# A helical minibinder on a bacterial DUF6883 domain

The surface that this binder covers on its target, a bacterial DUF6883 domain-containing protein, is assembled from helices, strands and loops. One side is rich in lysine and arginine, interspersed with tyrosines and a histidine. The other presents a phenylalanine on a loop, close to acidic side chains and another arginine.

Target sequence: MRLPNGENAIVDIRKLTEYCLNFDDLRGRHKARVFASALGITVANAAEFREQLLHVAATTESAVVGESDAFGQRYVIDFSWTTAEGTAPIRSTWIVLTDEENPRLTSCYVLKRRQDA

Starting design, an 86-residue minibinder: NLNLAIEEFAKRFKEFKKNFKKNREGVKEFFKKLLEDVYENPGLFKEFEKLMKEFLKSISEEEEESEEDYEFVDKYTEMKDYFDDQ

Here is the predicted structure of the unmutated complex.
């Protein structure tokens, strides 16, 4: 499916620089290591990655409906991305907060290589 | 009162830690109940952050994290972002 209001999606750069790509953050440092090793994505090029996430949010047709709760309705978008370092699948997660209309990035990480398919 | 809520949360958090990688529904229920408890006792979130920081140190020392670890940490991050904006 399309991401609802995906053309108006919100990616706070601090979600990338302070969490998903932050080597020193206890929550995000393993995500950050894999982004760097698999794709060369770090805080140094976070702005370019943010633009890629916004593009994916605006154009995807493969969003999957996730959980809904008092915070809002969640969605997952998996996409493949290629850089000079390699090609890897990325999972991005989004929420439309209960009182808002536009999806916000909550997290992203490189998916591990599947062995049995 | 807040002290009783902290004590009950600590017991629930201890049980949660034993099984969080194997019980995705348990992760969901843990955060649902925590949100309800923080609504009734807002100071509980500070105690939750304290316990989570210690727990995150232990799981962050692993050389590799699973997708279940990522999902757990993502759920925590959602709550933290929400309450930090209050």
């Amino acid at each position: 499916m399309r991401l609802p209001n995906g053309e108006n999606a919100i990616v706070d750069i601090r979600k990338l620089t302070e969490y998903c790509l932050n080597f020193d953050d206890l929550r995000g440092r393993h995500k950050a290591r894999v982004f760097a090793s698999a794709l060369g994505i770090t805080v140094a090029n976070a702005a370019e990655f943010r633009e890629q996430l916004l593009h994916v949010a605006a154009t995807t047709e493969s969003a999957v409906v996730g959980e809904s709760d008092a915070f809002g309705q969640r969605y997952v978008i998996d996409f493949s991305w290629t850089t000079a370092e390699g090609t890897a699948p990325i999972r991005s997660t989004w929420i439309v907060l209960t009182d808002e209309e536009n999806p916000r990035l909550t997290s992203c990480y490189v998916l591990k290589r599947r062995q049995d398919a | 009162n807040l002290n009783l809520a902290i004590e009950e949360f600590a017991k629930r958090f201890k049980e949660f830690k034993k099984n969080f990688k194997k019980n995705r529904e348990g992760v969901k229920e843990f955060f649902k109940k925590l949100l309800e408890d923080v609504y009734e006792n807002p100071g509980l979130f500070k105690e939750f952050e304290k316990l989570m920081k210690e727990f995150l140190k232990s799981i962050s020392e692993e050389e590799e994290e699973s997708e279940e670890d990522y999902e757990f940490v993502d759920k925590y991050t959602e709550m933290k972002d929400y309450f930090d904006d209050q």

Most contacts come from the binder's helix 4, which reaches target residues Y19, R27, K31, F71 and R74, among others. Helix 2 meets target E67 and F71, while helix 3 and the loop after it lie near target L26, R29 and H30.

All structures and effects described here are predictions from a model, untested by experiment. Each candidate carries one mutation and is compared with the incumbent, the best design so far, which it replaces only if it improves on it.

## The middle of helix 4

D74E is predicted to bind more weakly than the starting design. The binder's aspartate forms hydrogen bonds with target Y19 and S107 and a salt bridge with target K31. With glutamate, the model gives no reliable placement of the binder. Since the charge is unchanged, the extra methylene probably carries the carboxylate out of register with these partners.

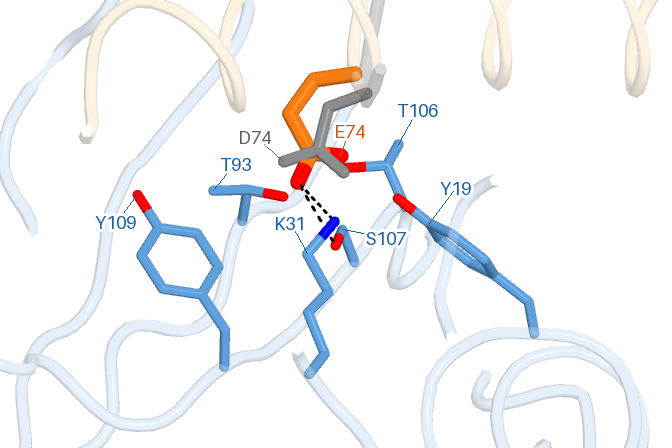
D74E, with the old side chain in gray, the new one in orange, and target residues including Y19, K31 and S107 in blue. Here and below, any dashes link polar atoms that lie close in one sampled model; a bond that most other predictions lack is treated as absent in the text.

K75Q, at the next position, is predicted to be neutral. The lysine forms a salt bridge with target E67 but also lies near the positive charge of target R74, whereas glutamine makes no lasting contact. Giving up an attraction together with a repulsion may leave the balance where it was.

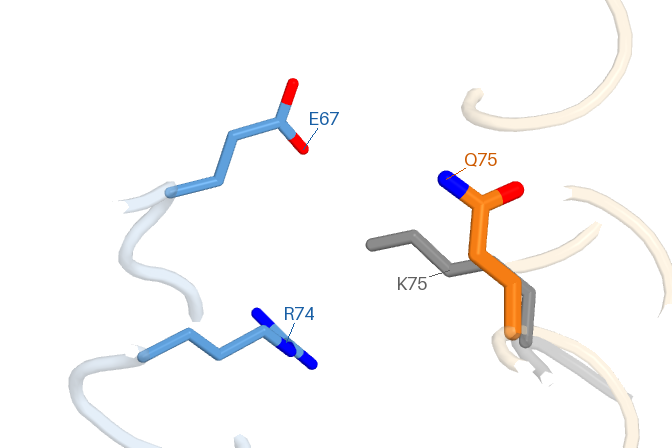
K75Q beside target E67 and R74.

## Helix 3, helix 4 and the loop between them

K57A, in helix 3, is predicted to bind about as well as the incumbent. The lysine rests against target L26, which alanine scarcely reaches. Elsewhere, binder S60 loses a backbone hydrogen bond to target R29 and binder V73 leaves target Y19, while binder E67 settles against target L111. The lysine's packing appears dispensable.

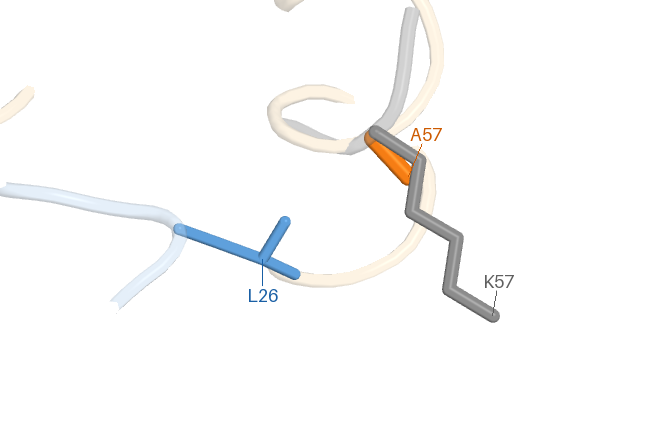
K57A beside target L26.

M79E, in helix 4, is predicted to be strongly deleterious. Methionine lies against the ring of target F71, and the glutamate variant cannot be positioned with confidence. A flexible, nonpolar side chain suits an aromatic surface, whereas a carboxylate there would probably shed water without finding a compensating partner.

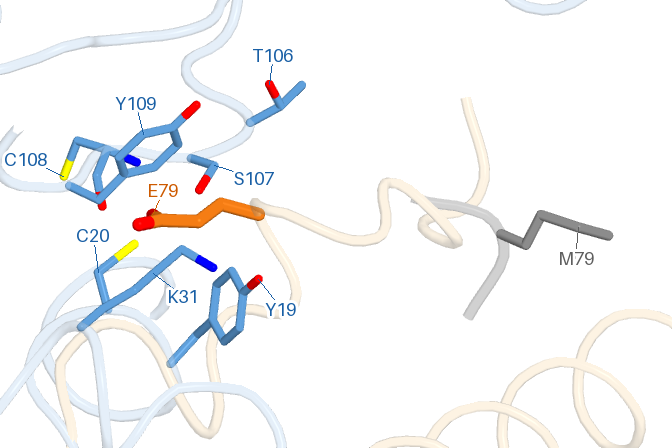
M79E laid onto the incumbent's pose, with target residues including Y19, K31 and Y109.

E67T, early in the binder's helix 4, is predicted to leave binding essentially unchanged. The glutamate only grazes target L111 and K112, and threonine instead leans on target Y109. The new contact brings no evident gain.

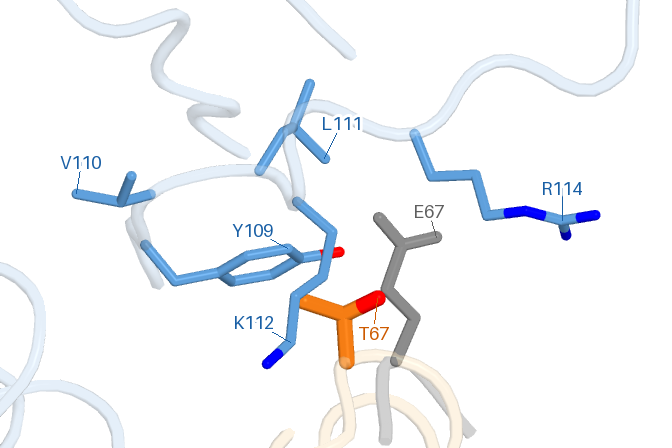
Binder mutation E67T with target residues including Y109, L111 and K112.

Y76H is predicted to bind much more weakly. This helix 4 tyrosine lies against target R27, and with histidine the complex has no well-defined arrangement. Arginine pairs well with a broad aromatic face, for which the smaller, more polar imidazole may be a poor substitute.

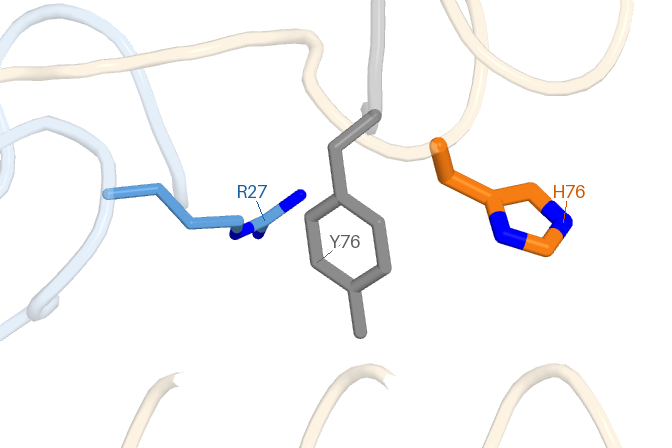
Y76H laid onto the incumbent's pose, beside target R27.

T77E, one residue further along, is predicted to be neutral. Threonine touches target Y19 and forms a hydrogen bond with target R27. Glutamate preserves the Y19 contact and exchanges the hydrogen bond for a salt bridge with target K15, with some shifts in packing elsewhere. One polar interaction seems to stand in for the other.

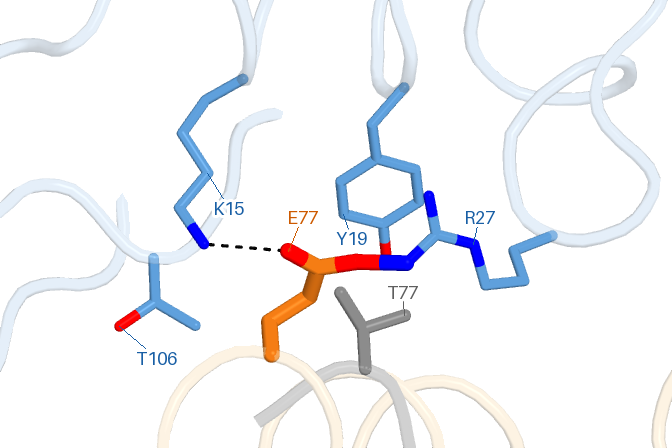
T77E among target K15, Y19, R27 and T106.

E63R, in the loop before helix 4, is predicted to bind neither better nor worse. Glutamate only brushes target R33, and arginine finds no steady partner, although binder E67 gains contact with target Y109. Tolerance of a charge reversal suggests that position 63 contributes little. The starting design remains the incumbent.

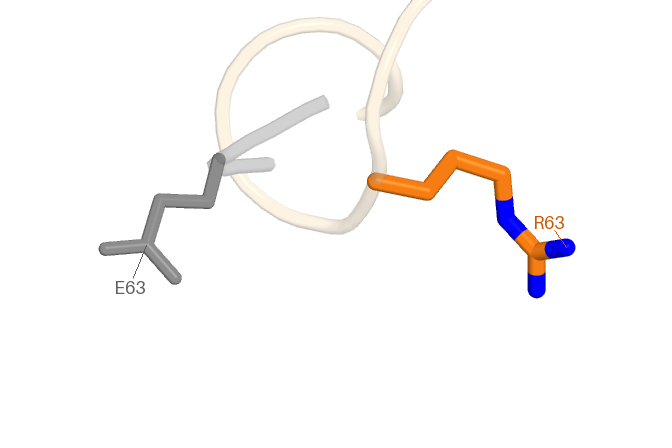
E63R with the old binder laid onto the new pose and no target residue near enough to be drawn.

## The charged and aromatic contacts of helix 4

K75R is predicted to bind more tightly and becomes the incumbent. Arginine retains the salt bridge to target E67, adds one to target D69 and lies against target R74 despite their like charges. Its broad, flat guanidinium group can plausibly span the acids as lysine's ammonium group does not. Elsewhere, binder K32 gains packing with target E67, as does binder E67 with target L111, while binder S60 loses its backbone hydrogen bond to target R29.

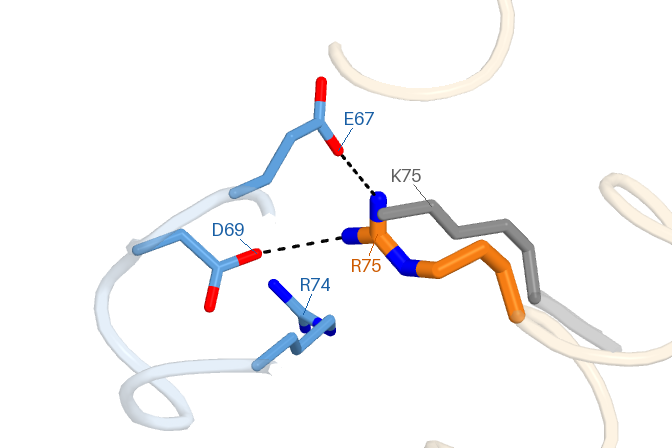
K75R with target E67, D69 and R74.

D74S is predicted to bind far worse than this new incumbent. Serine stays at the fringe of target Y19, K31 and S107, without the aspartate's hydrogen bonds or salt bridge. Binder E78 gains packing against target R74 and T106, but this apparently cannot compensate for a short, uncharged side chain at position 74.

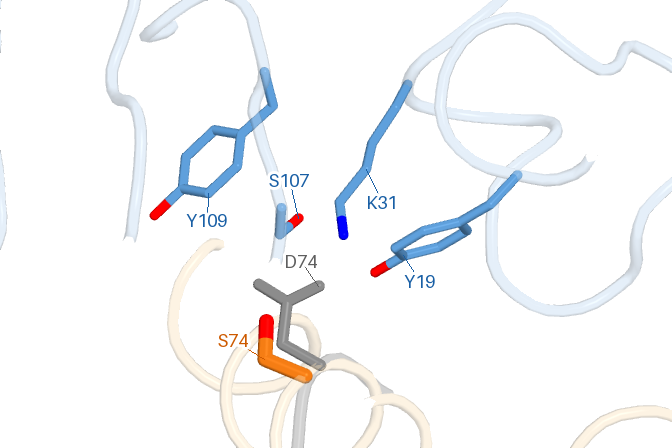
D74S with target Y19, K31, S107 and Y109.

Y76F is predicted to be neutral, so the tyrosine stays. Phenylalanine rests on target R27 as tyrosine does, and the loss of packing between binder K32 and target E67 has no evident cost. Together with the histidine result, this suggests that the six-membered aromatic ring matters and the hydroxyl is optional.

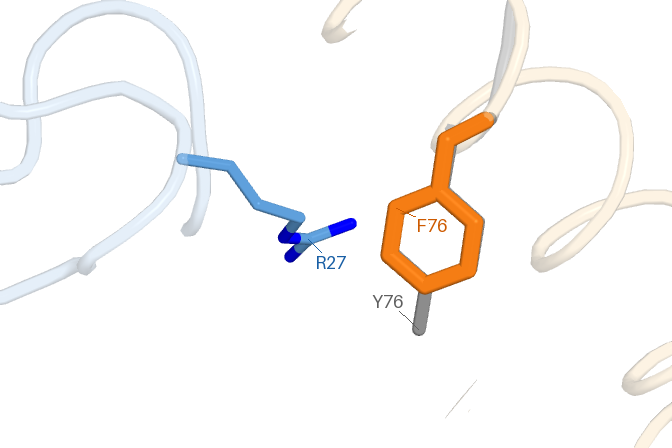
Y76F beside target R27.

R75Y is predicted to be strongly deleterious. Tyrosine still lies against target R74, but offers only a hydrogen bond to target E67 in place of the salt bridges to E67 and D69. Binder K28 gains a salt bridge with target E67, while binder K32 loses its packing there. The missing arginine bridges probably contribute, though glutamine's tolerance in place of lysine suggests that the rigid ring may also fit poorly.

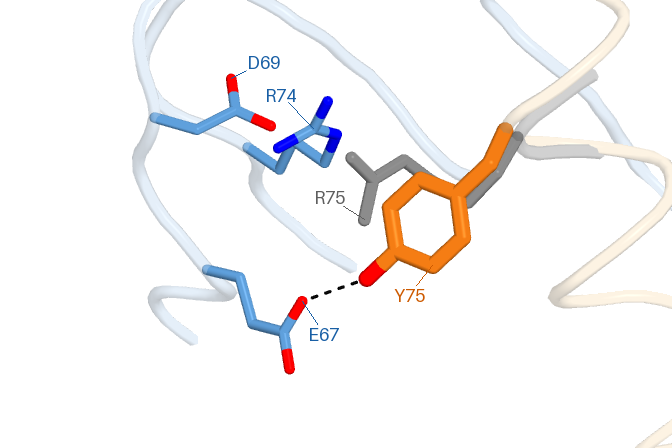
R75Y with target E67, D69 and R74.

With E78R, the binder is predicted to bind much more weakly. The glutamate forms a salt bridge with target R74, and the arginine variant yields no trustworthy bound structure. The likely cause is that an attractive charge pair becomes a repulsive one, with added bulk.

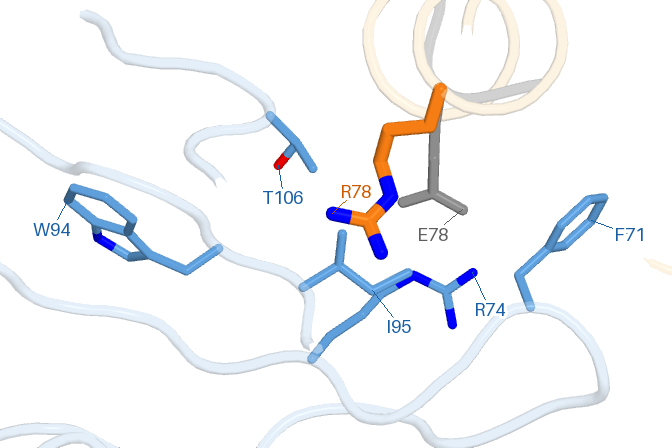
E78R laid onto the incumbent's pose, with target residues including F71, R74 and I95.

R75E is predicted to bind far worse. Glutamate makes no persistent contact where arginine bridged target E67 and D69. Binder K32 also loses its hold on target E67, and binder Y39 parts from target A70. Unlike uncharged glutamine, a carboxylate would be repelled by this acidic patch, which may explain why helix 2 loses contacts as well.

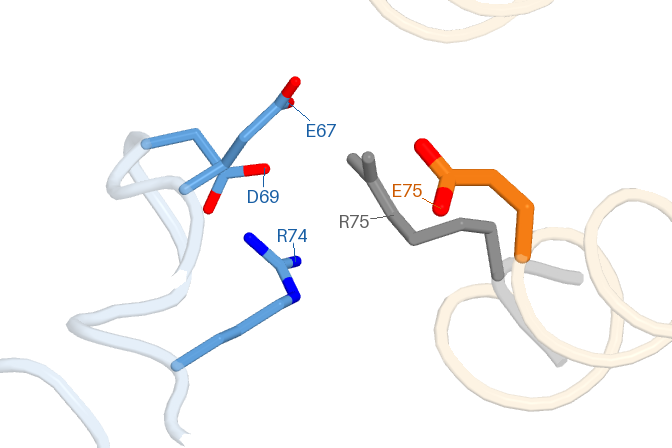
R75E with target E67, D69 and R74.

D74Y is predicted to be highly deleterious. The aspartate's network with target Y19, K31 and S107 gives way to an uncertain binding mode. With glutamate, serine and tyrosine all disfavored, the site seems to require both a negative charge and a short reach.

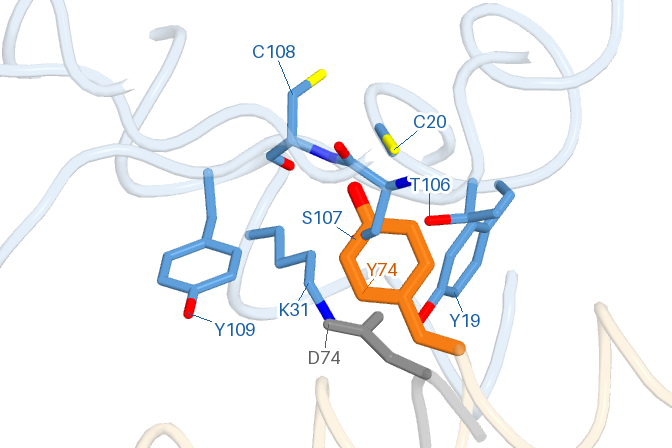
D74Y laid onto the incumbent's pose, with target residues including Y19, K31 and S107.

## The flank at target L26 and H30

K53R, in helix 3, is predicted to bind about as tightly as the incumbent, which still carries only K75R. Lysine and arginine alike make only glancing contact with target L26, and binder K32 loses its packing against target E67. With no acidic partner engaged, the guanidinium group seems to have little to offer here.

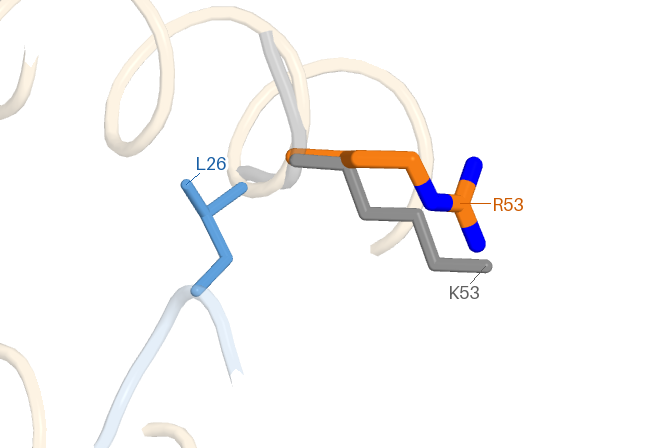
K53R beside target L26.

E65M, in the loop before helix 4, is predicted to be beneficial and is carried forward with K75R. Both side chains lie against target H30, but methionine can probably cover the ring without the cost of desolvating a charge. The surroundings also adjust: binder S60 meets target L26 and exchanges its hydrogen bond to target R29 for one involving the backbone, and binder E62 gains a backbone hydrogen bond to target H30. Binder K32 loses its contacts with target E67. Some of the benefit may therefore come from a better-seated loop.

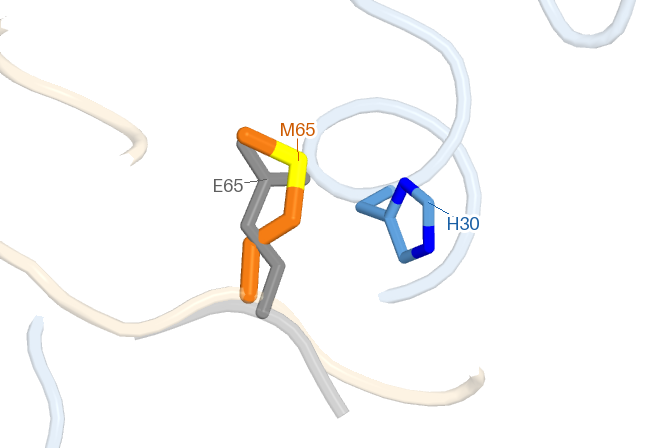
E65M beside target H30.

## Helix 2 and the loop bearing target F71

L35R, in helix 2, is predicted to bind more tightly and is retained. In the incumbent, leucine hardly reaches target F71. Arginine lies against target F71 and R74 and forms salt bridges with target E67 and D69, which presumably outweigh the nearby charge of R74. Binder R75 meanwhile ceases to contact target R74, and binder E78 gains packing against it. A long nonpolar stem with a charged tip seems well matched to a site where a ring adjoins acids.

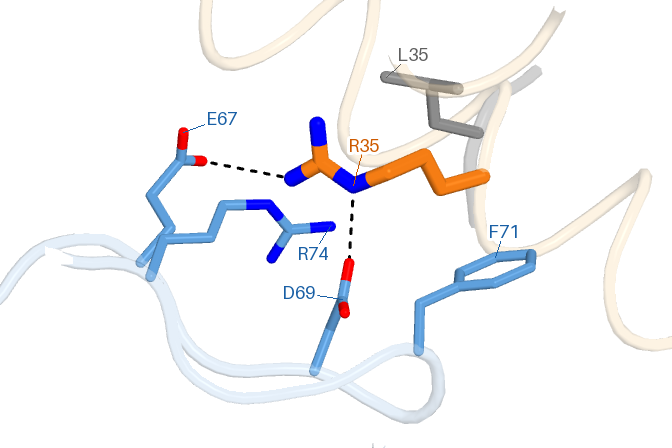
L35R with target E67, D69, F71 and R74.

## The assembled interface

The best design overall combines K75R, E65M and L35R, and is predicted to bind far better than the starting design, with a confidently modelled interface.

Final design: NLNLAIEEFAKRFKEFKKNFKKNREGVKEFFKKLREDVYENPGLFKEFEKLMKEFLKSISEEEEMSEEDYEFVDRYTEMKDYFDDQ

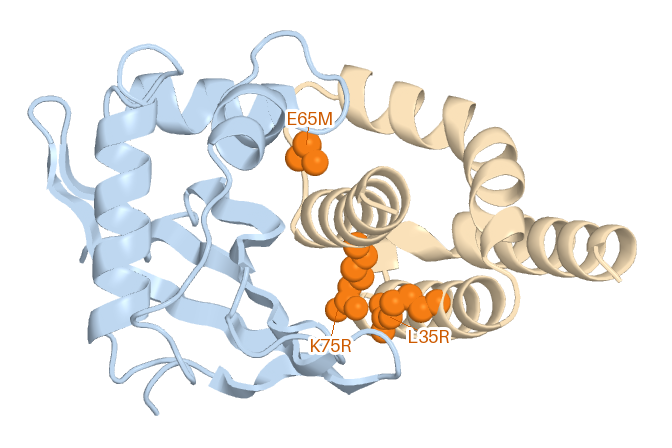
The whole final complex, with the target in pale blue, the binder in pale orange, and the side chains from L35R, E65M and K75R as orange spheres.

The predictions favor a binder anchored through helix 4. Position 74 calls for aspartate, facing target Y19, K31 and S107. Position 76 takes tyrosine or phenylalanine against target R27, position 78 an acid opposite target R74, and position 79 a nonpolar side chain such as methionine on target F71. In the final model, binder V38, Y39, Y82 and F83 also surround that ring, although none was varied.

Around this core, predicted binding improves with arginine at binder positions 35 and 75, facing the acidic patch of target E67 and D69. In the final design both engage E67, and R35 supplies the bridge to D69. Methionine is favored over glutamate at position 65, against target H30. Binder positions 53, 57, 63, 67 and 77 tolerate the substitutions tried without gaining from them.

The predictions argue against lengthening the side chain at binder position 74 or removing its charge, and against tyrosine or glutamate at 75, histidine at 76, arginine at 78 and glutamate at 79.